Designing a minibinder against a HicA family toxin

The target was an addiction module toxin of the HicA family, the toxic partner of a bacterial toxin-antitoxin pair. The binder was a helical protein of 90 residues.

Target sequence: MPKLKRISGEEAIKRLEKLGFKQIRRRGSHVVLKKQTSEGEIGCVVPLHKELAIGALRGILKQAKLTVEEFSKV

Starting binder: SEAERIFERLEEYADMLSELFDEFEGDEEAQEILAKTFQIAQTFIKLYIQLLDGEEYAEEEIERELRKYGFSSAYELLDFLTSVVDYFTQ

The site on the target spanned strands bearing R25, R27, H30, V32 and V45, loops bearing R6, S29 and H49, and a helix including G55 through Q63. The binder met it mainly with its first two helices. Each trial made substitutions in the working design, the best so far, and was compared with it. All structures and outcomes here were model-based predictions, and none was tested experimentally.

1. Carrying A14G, D22N, I49V and L52A, the binder was predicted to attach less firmly. Binder D22 had formed a salt bridge with target R6, I49 had packed against target R25, R27 and V32, and L52 against target R27. The variant had no reliable pose, so its contacts were unknown. Lost charge, smaller side chains and a helix-loosening glycine were all plausible causes.

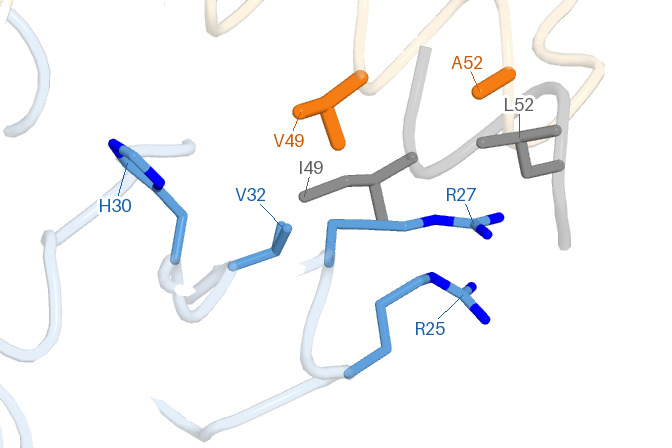
Binder substitutions I49V and L52A near target R25, R27, H30 and V32, with old side chains in gray, new ones in orange and target residues in blue. In every panel, a dashed line is a polar contact in that particular model; the text goes by what most predictions agree on, which may be fewer bonds.

2. With F38Y, Q42S, T43I and Y57E, predicted binding improved. Binder Y38 kept the contact with target A56 and added G59, small residues that leave room for a ring. Binder Q42 had hydrogen-bonded to the backbone of target V45, whereas S42 bonded to target Q63. Positions 43 and 57 made little or no contact. Elsewhere, binder S18 settled against target G55 and A56, E19 paired with target R6, and F21 left target A53 and A56. No single substitution could take the credit, and all four entered the working design.

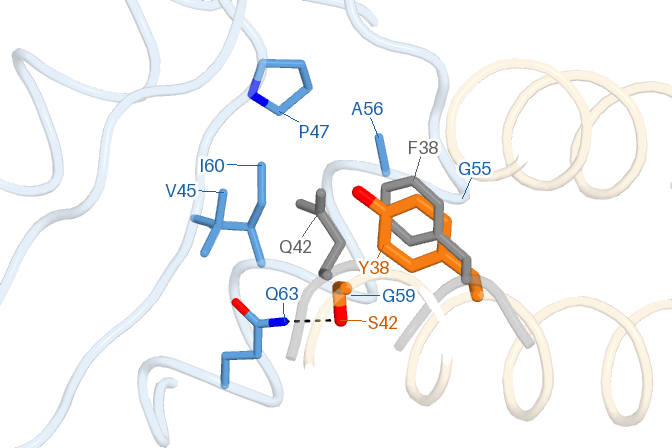
Q42S and F38Y, with target V45, A56, G59 and Q63.

3. Where F7W, S18H, F21Y and I49A were made, predicted affinity fell steeply. Binder F7 and I49 had both rested on target R27, while S18 and F21 lay against the target helix around G55. No dependable pose emerged. The larger side chains may have crowded the interface, and alanine offered little to replace isoleucine's packing.

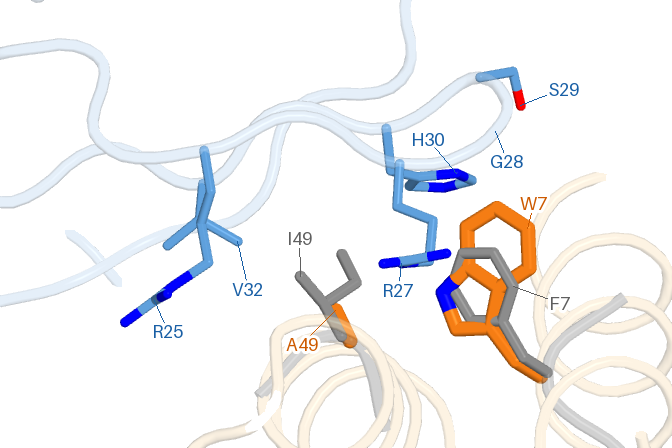
I49A and F7W laid onto the earlier design's pose, near target R25, R27 and V32.

4. The E4R, F7Y, E11H and Y38D variant showed much poorer predicted binding, with no clear placement on the target. Binder E11 had hydrogen-bonded to target H30 and to S29, including its backbone, an arrangement histidine could hardly copy. Y38D also swapped the ring on target A56 and G59 for a charge, and E4R put a positive group near target R27.

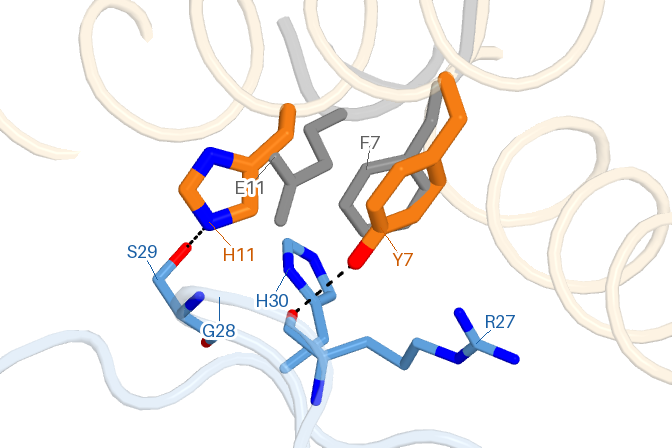
E11H and F7Y beside target R27, S29 and H30.

5. Together, S18E, D22L, E25Y and K46T amounted to a predicted loss for binding. In the working design, binder D22 paired with target R6 and hydrogen-bonded to the backbone of target I54 and G55, neither of which a leucine side chain can do. Glutamate may also have been too large for the place of binder S18 against target G55 and A56. The pose was too uncertain to check either idea.

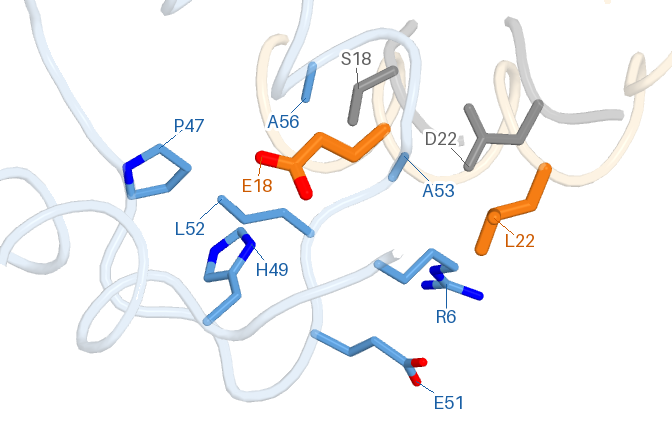
S18E and D22L, with target R6, P47, A53 and A56.

6. Carrying E11Q, D15L, E25R and L52Y, the binder was expected to attach far less firmly. Binder E11 and D15 had hydrogen-bonded to target H30 and H49, respectively. Glutamine kept the shape of E11 without its charge, and leucine had no polar group to offer. No trustworthy pose resulted, but removing three acids probably suited this basic target poorly.

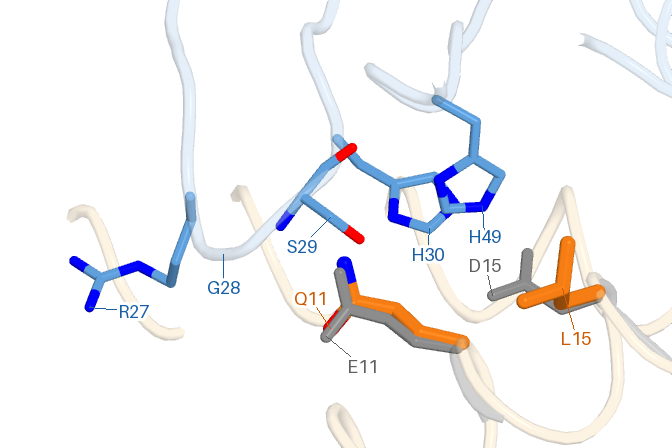
E11Q and D15L laid onto the earlier design's pose, near target S29, H30 and H49.

7. If F21L, D22V, A35I and E55D were made, the model indicated, binding would be severely compromised. Binder F21 had packed against target I54, G55 and R58, with A35 just grazing R58. Valine removed the charge that binder D22 offered target R6, and aspartate shortened the acid with which binder E55 reached target R25. Without a credible pose, these effects could not be separated.

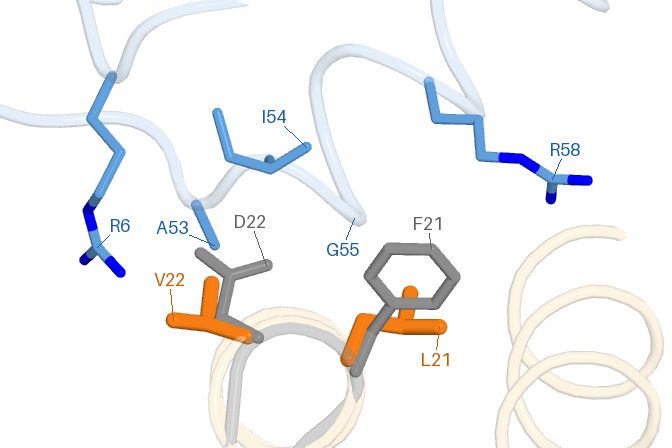
D22V and F21L laid onto the earlier design's pose, near target R6, I54, G55 and R58.

8. Where E4Q, F7M, E11K and Y38L were made, computed affinity dropped sharply, and the binder found no settled position. Lysine reversed the charge facing target S29 and H30 and could not accept their hydrogen bonds. The binder also lost the rings that had lain on target R27 and A56, which may have compounded the loss.

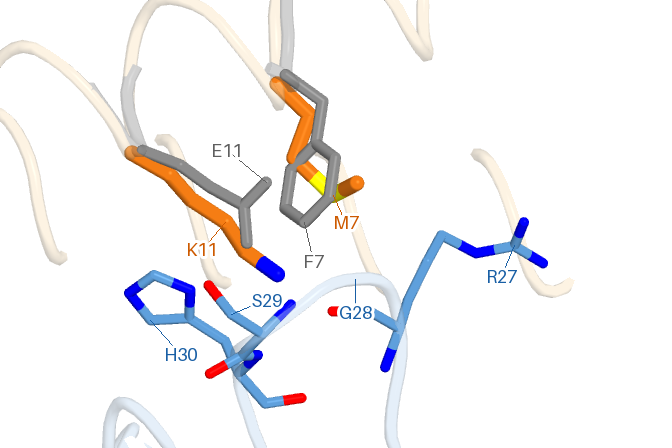
E11K and F7M beside target R27, S29 and H30.

9. The E4R, E11D, S42P and L52F variant showed far weaker modelled binding and no convincing pose. Aspartate kept the charge of binder E11 but may have fallen short of target S29 and H30. Proline removed the hydroxyl that binder S42 offered target Q63 and probably distorted the binder's second helix.

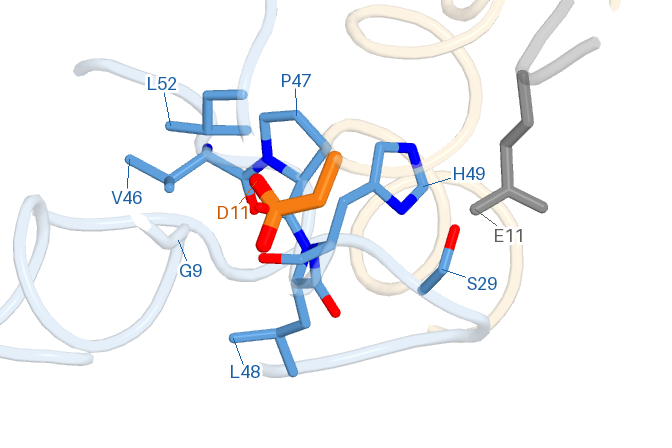
E11D laid onto the earlier design's pose, with target S29, P47 and H49.

10. Taken together, E4S, E11D, E25D and L52M were a large predicted loss, again without a usable pose. Binder E4 and E25 had made little or no contact, so suspicion fell on the shortened acid facing target S29 and H30 and on the replacement of binder L52 against target R27. E11D had now fared badly without an accompanying proline, though it was never tried alone.

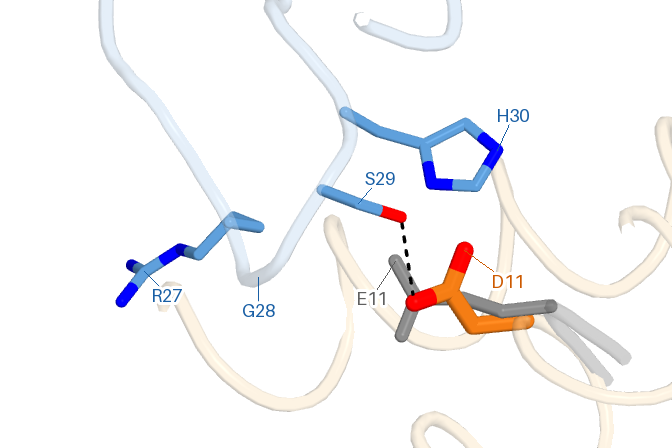
E11D beside target R27, S29 and H30.

11. Carrying F21L alone, the binder was predicted to attach much less firmly. The ring of binder F21 had covered target I54, G55 and R58, and the variant could not be placed with confidence. Leucine is also hydrophobic but smaller, so this working design apparently depended on the ring's coverage. F21L could thus have accounted for trial 7 by itself.

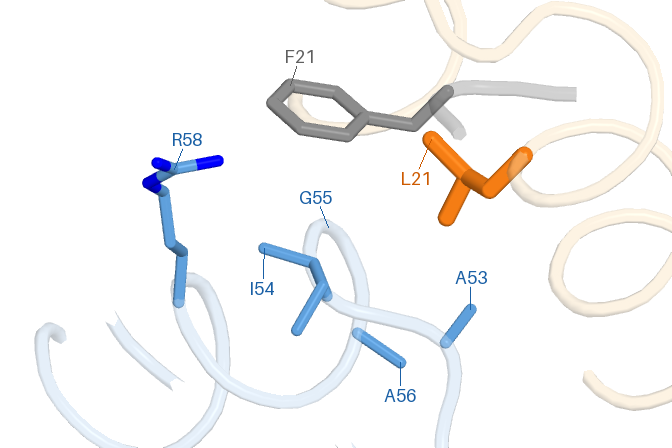
F21L, with target I54, G55, A56 and R58.

12. With A35I, Q39V, K46R and L51H, predicted binding improved greatly. Where binder A35 had only brushed target R58, I35 packed against target G55, R58, G59 and K62. Glycines leave a helix surface open, and the stems of arginine and lysine offer nonpolar surface, so a branched hydrophobe plausibly fitted well. Binder V39 stayed on target K62 but gave up glutamine's hydrogen bond to the backbone of target G59. Binder position 46 shifted from target V45 to V32 and G43, and H51 made no steady contact. The gain belonged to the set, and all four were carried forward.

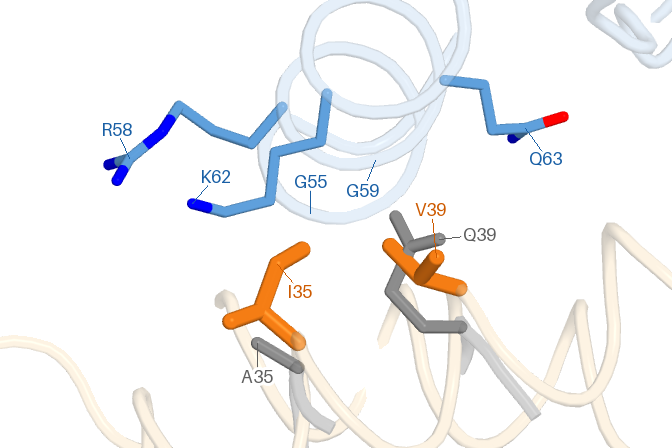
Q39V and A35I, with target G55, R58, G59 and K62.

13. Where Y13L was made, predicted affinity was essentially preserved. Neither tyrosine nor leucine at this position in the binder's first helix made steady contact with the target, which probably explained the indifference. The working design kept Y13.

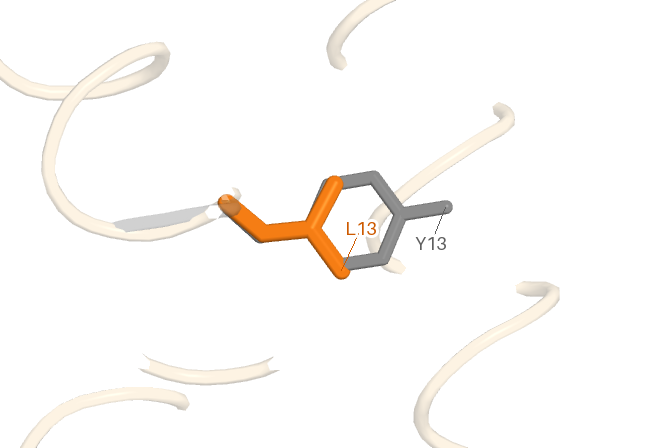
Y13L, with no target residue close enough to be drawn.

14. The D15N, V39K, Q50H and D53E variant showed much poorer predicted binding and no reliable pose. Binder D15 had hydrogen-bonded to target H49, Q50 to target K34, and D53 had formed salt bridges with target R25 and R27. Even conservative substitutions can upset such geometry. V39K also placed a positive charge where valine had packed on target K62, inviting repulsion.

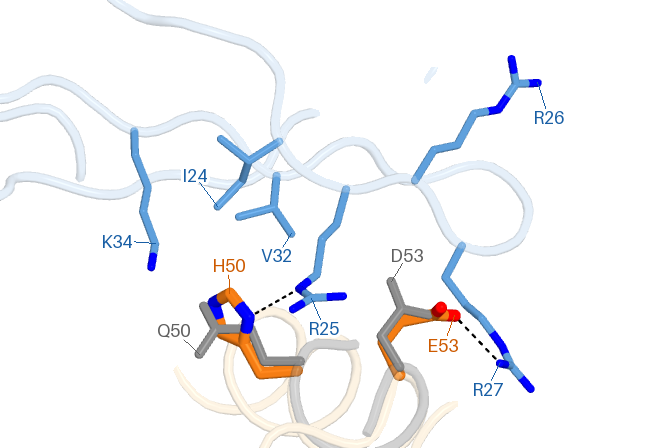
D53E and Q50H near target R25, R27 and K34.

15. As a set, D15W, S18I, Y38K and V39E were a heavy predicted loss. Tryptophan replaced the binder's acid at target H49, isoleucine added bulk against target G55 and A56, and lysine displaced the ring on target A56 and G59. Binder E39 might have paired with target K62, but the pose was too doubtful to tell.

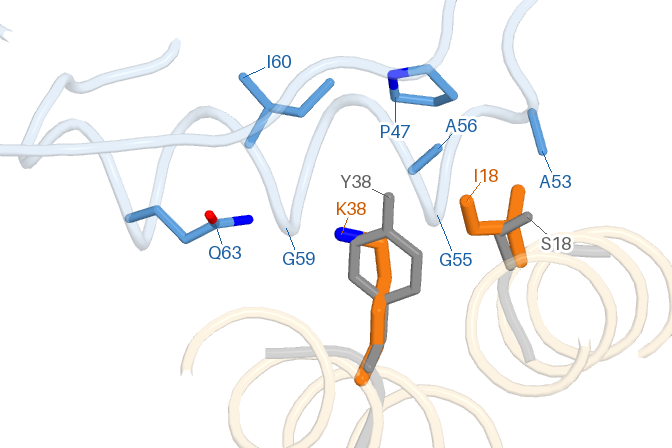
Y38K and S18I laid onto the earlier design's pose, near target G55, A56 and G59.

16. Carrying F21L, the binder was predicted to attach more firmly, reversing the result of trial 11. Binder L21 packed on target G55 and A56, where the ring had lain on I54, G55 and R58. Binder E25 gained a salt bridge with target R6, and R46 reached target C44. Meanwhile, binder S18 left target G55 and A56, and D22 lost its hydrogen bond to the backbone of target I54. The substitutions of trial 12 had changed the context, perhaps because binder I35 now covered target R58 and made the ring dispensable. That remained an inference, since trial 7 had also combined L21 with I35, alongside D22V and E55D. F21L joined the working design.

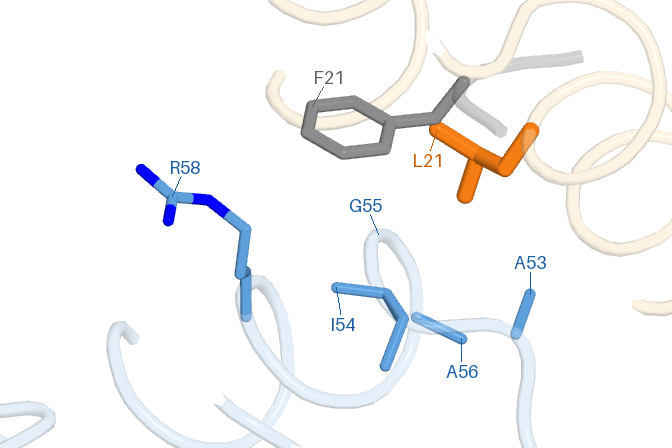
F21L, with target A53, I54, G55, A56 and R58.

17. If E11H, L21T, D22Y and I49Q were made, binding would probably be badly compromised, according to the model. The set removed the binder's acids facing target H30 and R6, and put polar groups where hydrophobes had met target A56 and V32. No well-defined pose remained to show which mattered most.

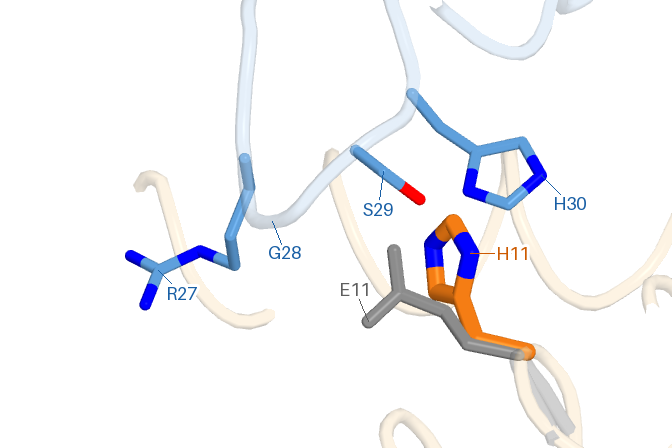
E11H laid onto the earlier design's pose, near target R27, S29 and H30.

The best design came from trial 16 and carried F21L, A35I, F38Y, Q39V, Q42S, T43I, K46R, L51H and Y57E. Its interface was modelled with confidence, and its predicted binding was far better than at the start.

Final binder: SEAERIFERLEEYADMLSELLDEFEGDEEAQEILIKTYVIASIFIRLYIQHLDGEEEAEEEIERELRKYGFSSAYELLDFLTSVVDYFTQ

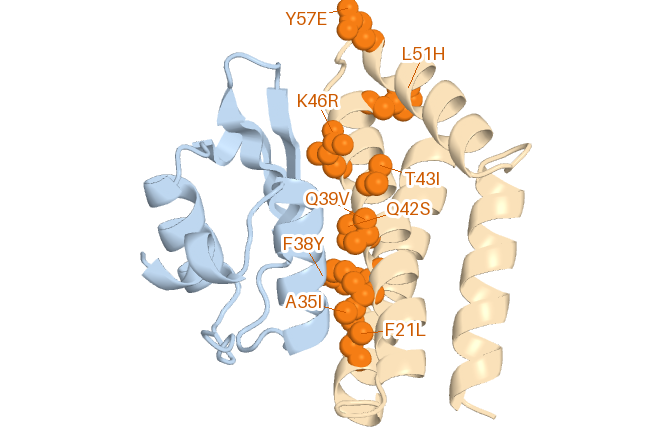
The whole final complex, with the target in pale blue, the binder in pale orange and the side chains that differ from the start as orange spheres.

Overall, the predictions favored hydrophobic packing bordered by acids. On the target helix, they favored binder L21, I35, Y38 and V39 against G55, A56, R58, G59 and K62, with leucine preferred at position 21 only after the substitutions of trial 12. On the target strands, binder F7, I49 and L52 enclosed R27, I45 covered H30 and V45, R46 lay on V32, G43 and C44, and Q50 hydrogen-bonded to K34. Among the binder's acids, E11 met target S29 and H30, D15 met H49, D22 and E25 paired with R6, D53 with R25 and R27, and E55 with R25.

The predictions argued against neutralizing or shortening those acids, shrinking binder I49, replacing F7 or L52, enlarging S18, or putting a charge at position 38 or 39. Every variant that altered binder E11 or D22 was predicted to bind more weakly. These warnings all came from grouped substitutions, so they marked positions to treat with care without establishing the cost of any one change.